Target, a Bacillus methyltransferase (possibly just one domain of it): MNKKSVNVKIGDSVQFRYRHDSSVTLIGSVVNVLTNTIIVDVSDSSNKIPGLENRQLVKLGQFKKICKQDLFLAQ

Starting nanobody: QLQLVESGGGLVQAGGSMRLSCAASGTDIIYAWGWHRQAPGKQRELVAKIIHMLTGYDDSVKGRFTISRDNTKNTVYLQMNSLKVEDTAVYYCAASPDLDTKFSYWGQGTQVTVSS

Predicted starting complex, target first:
């Protein structure tokens, strides 16, 4: 089993695929870090997706952390 | 399917302040907003970008300009303080339905003119 080194903490911004529609990417803030999952608050996105729960459970390896240095690196 | 409309531009004296607004209409989810500007005879350049709560700025405006968003109004703002003559440009709002920084939707532009 490959070990994934993920340095994520409460307050980080993350992106991940919505489990009920993988064509939708969600962004939110980490509100809890568990052993193999994180809990992400996506309430900033909920007004665009009917029925979206504000808290999403996301497995390690299924999210990408958004870092400040990424804002100007890709054009 | 997504339309962006800028407002708030105009004429201002050097040292002054101005706030630009850009409202989106349509159904697409917006993941990233950017403000770009294009001065006469120059290429369009990214000035400020916001993804979620993370912001980034070009060095020429850092400390003077602030990008912000209001998710409930589907709107992005650019607060411009301590304006200089060299900030004179057409300012464009841009939005991306995608998290890789390529902007797919653009506003019509709003002129900002800073007089000395």
């Amino acid at each position: 089993m490959n070990k994934k080194s993920v340095n994520v903490k409460i307050g980080d911004s993350v992106q991940f695929r919505y489990r009920h529609d993988s064509s939708v990417t969600l962004i939110g803030s980490v509100v809890n870090v568990l052993t193999n999952t994180i809990i992400v608050d996506v309430s900033d996105s909920s007004n665009k997706i009917p029925g979206l729960e504000n808290r999403q459970l996301v497995k390690l390896g299924q999210f990408k952390k958004i870092c400040k240095q990424d804002l100007f690196l890709a054009q | 399917q997504l339309q962006l409309v800028e407002s708030g531009g105009g004429l201002v004296q050097a040292g002054g302040s101005m706030r630009l607004s850009c409202a989106a209409s349509g159904t697409d989810i917006i993941y990233a907003w950017g403000w770009h500007r294009q001065a006469p005879g120059k290429q369009r350049e990214l000035v400020a970008k916001i993804i979620h709560m993370l912001t980034g700025y070009d060095d020429s405006v850092k400390g003077r300009f602030t990008i912000s968003r209001d998710n409930t109004k589907n709107t992005v703002y650019l607060q411009m303080n301590s304006l200089k003559v060299e900030d004179t440009a057409v300012y464009y709002c841009a939005a991306s339905p995608d998290l890789d920084t390529k902007f797919s939707y653009w506003g019509q532009g709003t002129q900002v003119t800073v007089s000395s």

The site combined a strand surface (target S13, Q15, T25, I27, G28 and S29) with a hydrophobic patch running from target I66 and C67 to the helical L71 and F72. The nanobody's CDR1 and CDR3 met the strands, while CDR2 spanned both regions. All structures and binding effects here were computed, and none was measured. Numbering is sequential along each chain, and every swap was made on the binder's best version so far, called the template.

The first variant was Y31N+L99E. Y31 in CDR1 had hydrogen-bonded to the target's T25 backbone and rested on T25 and I27, while L99 in CDR3 touched target Q15 and I27. Predicted binding was far weaker, and no reliable pose emerged. Both replacements are polar, so they probably covered the hydrophobic target I27 poorly.

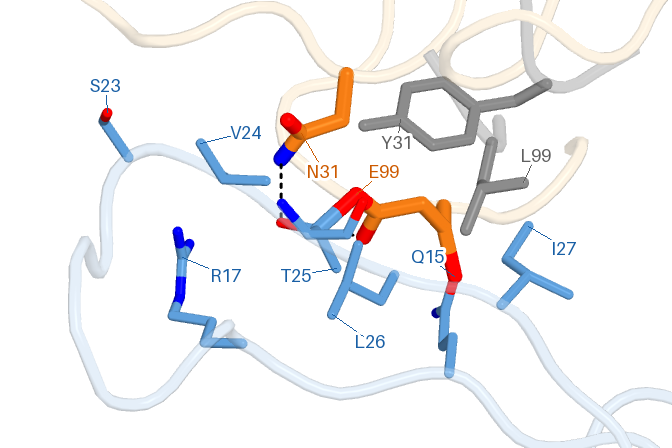
Y31N+L99E near target Q15, T25 and I27, with old side chains in gray, new ones in orange and target residues in blue. Here and below, any dashes link polar atoms that lie close in one sampled model; the text goes by what most predictions agree on, which may be fewer bonds.

I51L+M53P altered CDR2, where I51 had sat against target I66 and L71 and M53 had grazed target S13 and S29. It ranked worse and could not be placed with confidence. Proline may have distorted the loop, though leucine's different branching could also have mattered.

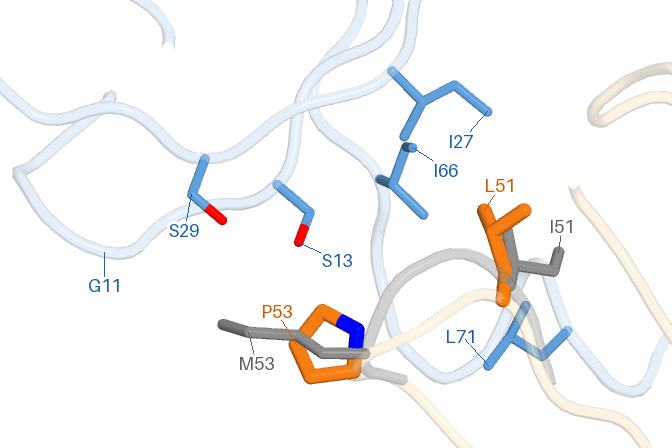
I51L+M53P near target S13, S29, I66 and L71.

Y31V+H52V replaced the tyrosine over target T25 and I27, plus a CDR2 histidine that hydrogen-bonded to target S13 and lay across I27, G28 and S29. Predicted affinity decreased, and the pose was uncertain. Valine is short and has no side-chain hydrogen bonding, so it likely could not stand in for these rings.

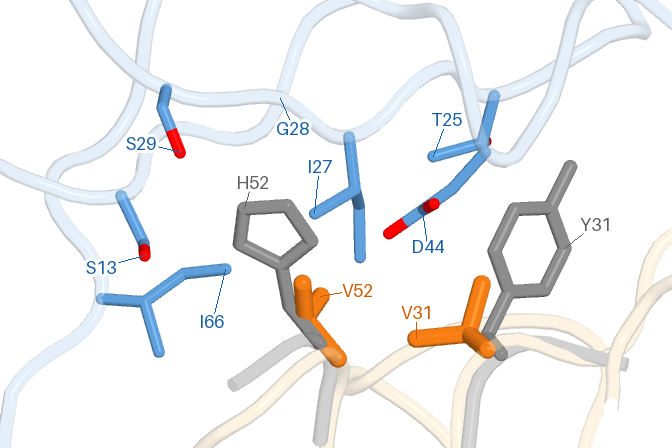
Y31V+H52V near target S13, T25, I27 and S29.

K49F+M53L+L54Y changed three CDR2 residues. K49 had hydrogen-bonded to the target's L71 backbone, M53 had brushed the strands, and L54 had nestled against target I66, C67 and L71. The variant was inferior by the score, with no dependable pose. Phenylalanine cannot make the lysine's bond, and tyrosine may have crowded the patch.

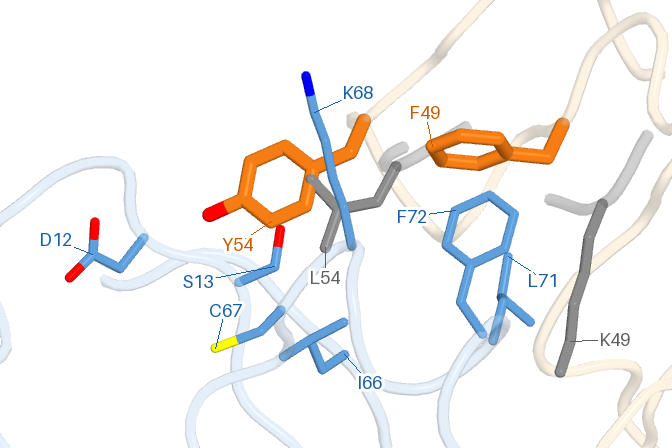
K49F and L54Y near target I66, C67, L71 and F72.

H52Q+L54W exchanged the histidine at target S13 and the leucine on target I66, C67 and L71. The pair was expected to hurt badly and gave no convincing complex. Losing the flat imidazole and forcing in a large indole were both plausible causes.

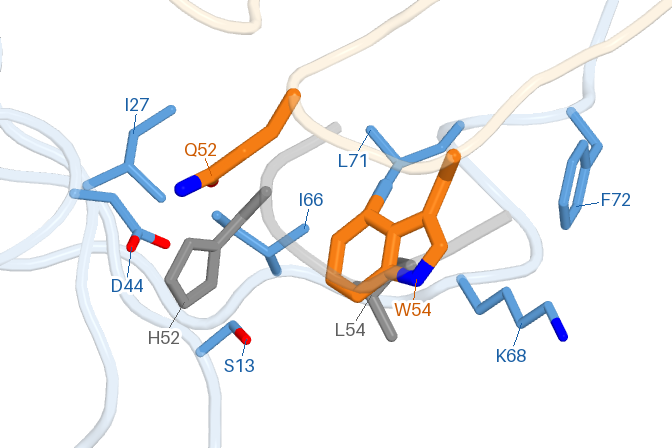
H52Q+L54W near target S13, I27, I66 and L71.

Next came D28G+G56V+L99I. D28 in CDR1 had only skimmed target K48, G56 in CDR2 had hardly reached target L71 and F72, and L99 had met target Q15 and I27. Predicted affinity increased, and this became the template. V56 now rested on target K68, L71 and F72, I99 added target T25, and binder K49 gained a hydrogen bond to the target's A74 backbone. Binder G28 stayed marginal. Fuller hydrophobic packing was the likely benefit, although no swap was tested alone.

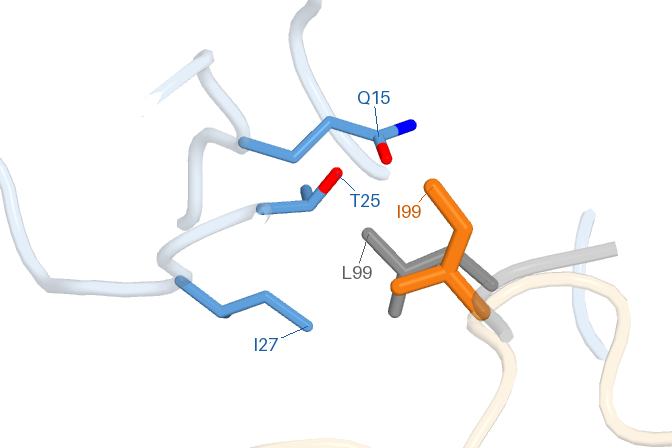
L99I beside target Q15, T25 and I27.

In I29L+V56A, the outgoing CDR1 isoleucine had touched target I49, and the valine had covered target K68, L71 and F72. This ranked worse than the template. L29 shifted to target K48, A56 lost target K68, and binder K49 lost its bonds to the target backbone. Alanine was perhaps too small to seat CDR2 against the helix.

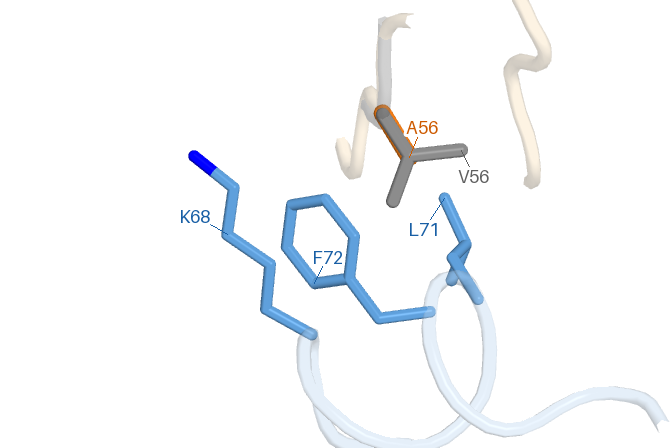
V56A beside target K68, L71 and F72.

G28S+I51L changed a glycine at the fringe of target K48 and an isoleucine on target L71. Modelled binding weakened. S28 remained peripheral and L51 reached target I66 as well as L71, but binder H52 lost its bond to target S13 and its packing on S29. The new shape at 51 may have nudged the neighbouring histidine out of place.

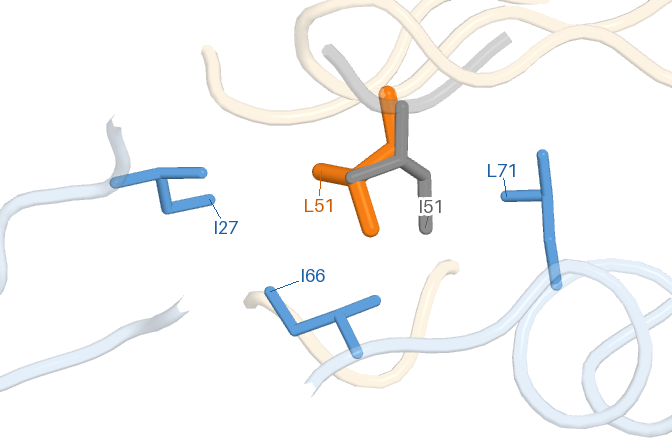
I51L beside target I27, I66 and L71.

I29W+V56K revisited the isoleucine on target I49 and the valine on the target helix. Predicted affinity fell sharply, leaving no trustworthy pose. Tryptophan may have been too bulky, and lysine would have put a positive charge next to target K68.

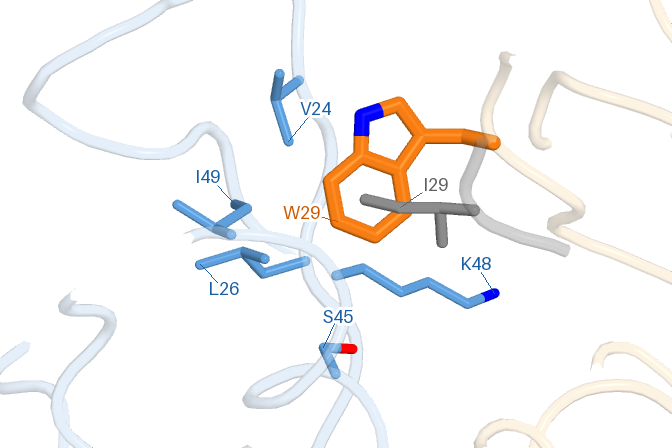
I29W near target L26, K48 and I49.

Y31L+L54F replaced the tyrosine bonded to target T25 and the leucine on target I66, C67 and L71. The swaps were expected to hurt. L31 touched target T25, L26 and I27 but made no hydrogen bond. F54 picked up target S13 and K68 and lost C67, while binder V56 came off target L71. The added packing apparently did not repay these losses.

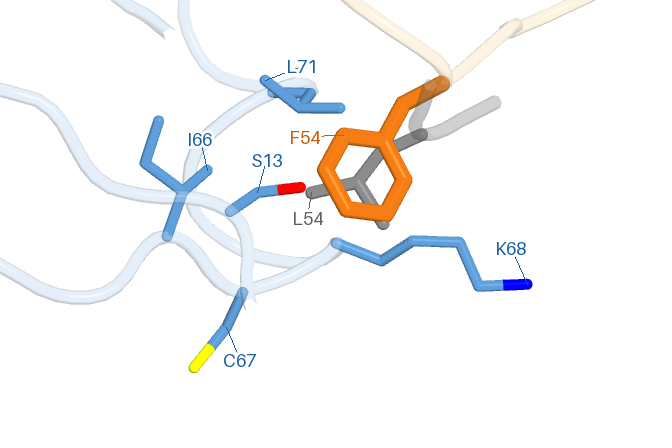
L54F beside target S13, I66, C67, K68 and L71.

With I29M+K49F, the residues exchanged were the isoleucine on target I49 and the lysine bonded to the backbone of target L71 and A74. The score judged it inferior. M29 found no stable partner, F49 touched target L71 without hydrogen bonding, and binder H52 slipped off target S13 and S29. Hydrophobic contact was probably a poor substitute for the lysine's polar anchoring.

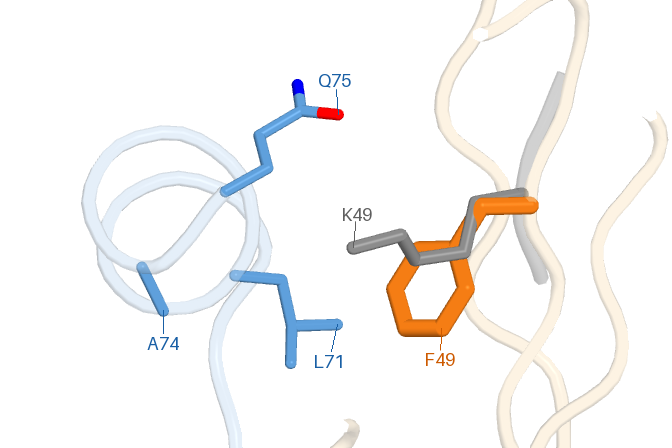
K49F beside target L71, A74 and Q75.

L54I+T101I changed the leucine on target I66, C67 and L71, and a CDR3 threonine on target A74. Predicted binding was stronger, so both swaps were carried forward. I54 lay against target S13, I66, C67 and K68, and I101 met target L71. Binder I51 added target I27 and the binder's T55 backbone bonded to target K68, although some contacts disappeared, including K49's bond to target A74. The two isoleucines may have shared out the hydrophobic patch more effectively.

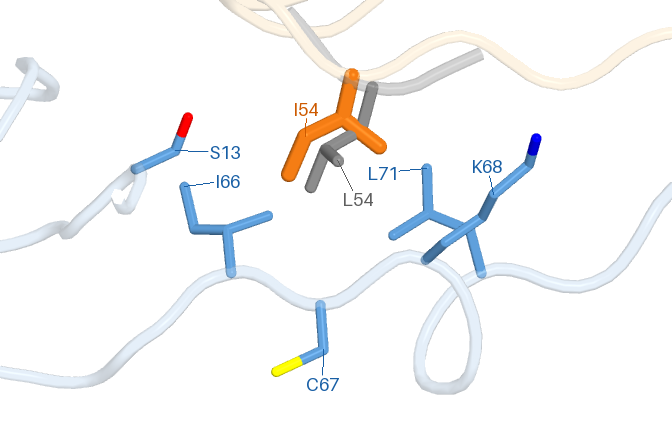
L54I beside target S13, I66, C67, K68 and L71.

In G26S+M53K, the CDR1 glycine had made no lasting contact, and the methionine had just brushed target S13 and S29. The variant ranked better and took over as the template. K53 hydrogen-bonded to target S29, whereas S26 only grazed target K48. The backbone of binder framework residue T72 gained a bond to target N47, while the bonds from binder H52 to target S29 and from T55 to target K68 were lost. A long hydrogen-bond donor plausibly suited these serines better than methionine did.

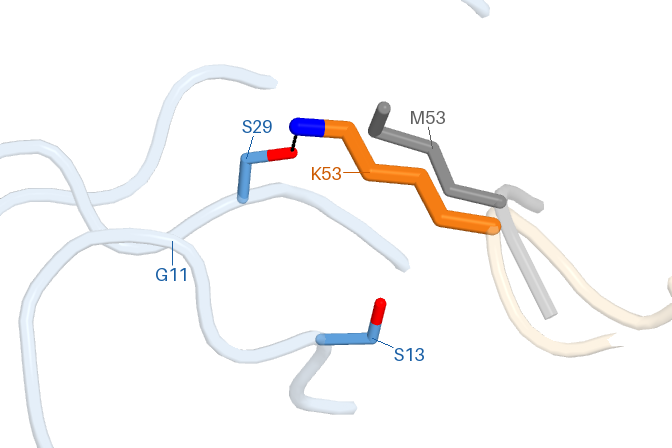
M53K beside target G11, S13 and S29.

G28P+Y31H+K53A replaced the glycine near target K48, the tyrosine bonded to target T25 and the lysine bonded to target S29. A large decrease in predicted affinity followed. P28 had no consistent contact, H31 kept the packing without the bond, and A53 scarcely reached target S13. Binder H52 also traded its bond to target S13 for one to S29. Lost hydrogen bonds were a likely cause, perhaps with strain from proline.

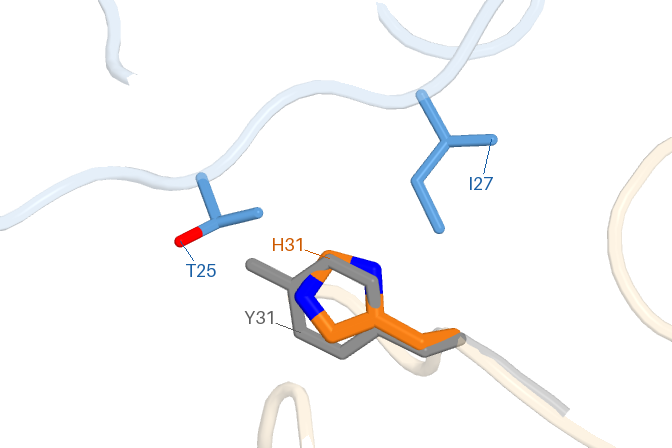
Y31H beside target T25 and I27.

G28D+H52F changed the same glycine and the histidine bonded to target S13. It ranked worse. D28 stayed at the edge of target K48, and F52 touched target S13, I27, G28 and D44 but could not hydrogen-bond. Binder Y31 left target T25 to bond with target S45 and the I27 backbone. This suggested that histidine's polarity mattered along with its flat shape.

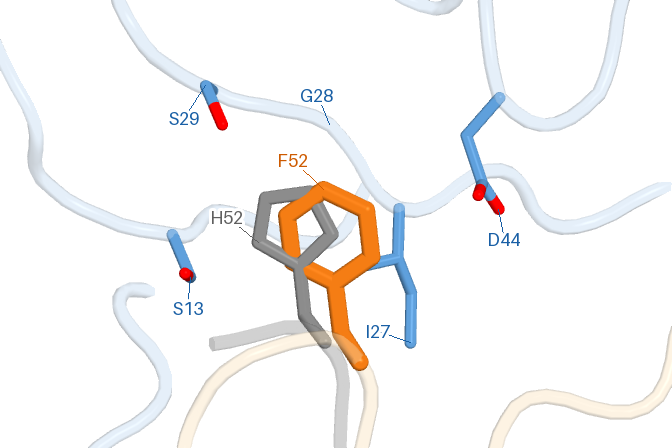
H52F beside target S13, I27, G28, S29 and D44.

G28P+I54T+I99L swapped the glycine by target K48, the isoleucine on target I66, C67 and K68, and the isoleucine on target Q15, T25 and I27. Computed binding was much weaker, and there was no credible pose to explain why. Threonine would offer less hydrophobic surface, leucine had earlier lacked the target T25 contact, and proline may have constrained CDR1.

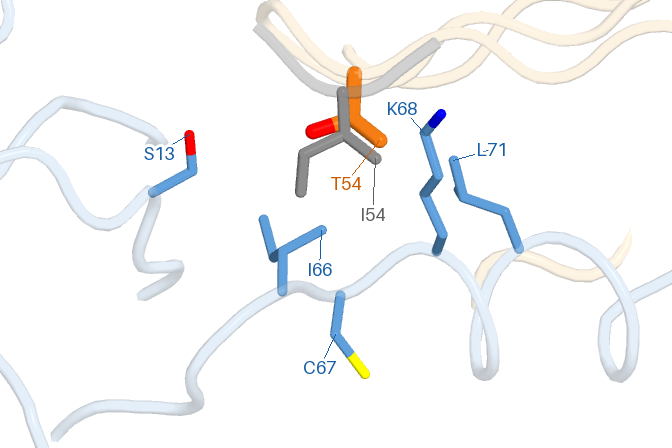
I54T near target I66, C67, K68 and L71.

The best design overall was the template carrying G26S+D28G+M53K+L54I+G56V+L99I+T101I. It ranked far better than the start, with a moderately confident predicted interface.

Its sequence: QLQLVESGGGLVQAGGSMRLSCAASSTGIIYAWGWHRQAPGKQRELVAKIIHKITVYDDSVKGRFTISRDNTKNTVYLQMNSLKVEDTAVYYCAASPDIDIKFSYWGQGTQVTVSS

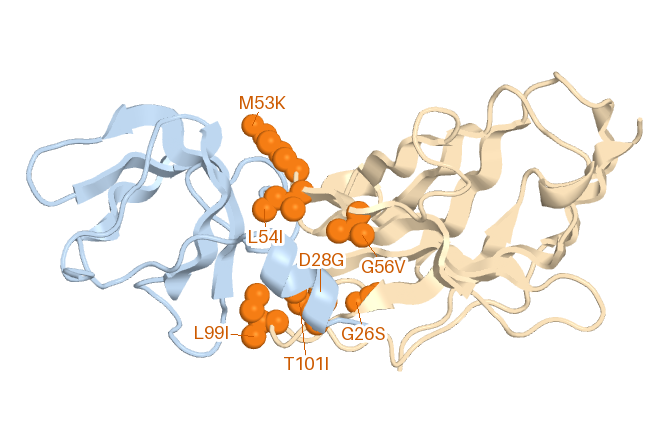
The final complex, with the target in pale blue, the binder in pale orange and side chains that differ from the start as orange spheres.

On the target's strands, the predictions favored binder rings that both pack and hydrogen-bond: Y31 at target T25 and H52 at target S13. Alongside them they favored a donor, K53, at target S29, and I99 over target I27. On the patch from target I66 to A74, they favored β-branched hydrophobic residues at binder positions 51, 54, 56 and 101, with K49 holding the target's L71 backbone. Binder I29 rested on target K48. The framework also took part, including a salt bridge from binder R69 to target D44, but was never varied.

The predictions disfavored variants that replaced binder I29, Y31, K49, I51 or H52, put an aromatic residue or threonine at 54, put alanine or lysine at 56, charged position 99, or introduced proline at 28 or 53. Because swaps always came in groups, each of these single-position preferences remains an inference.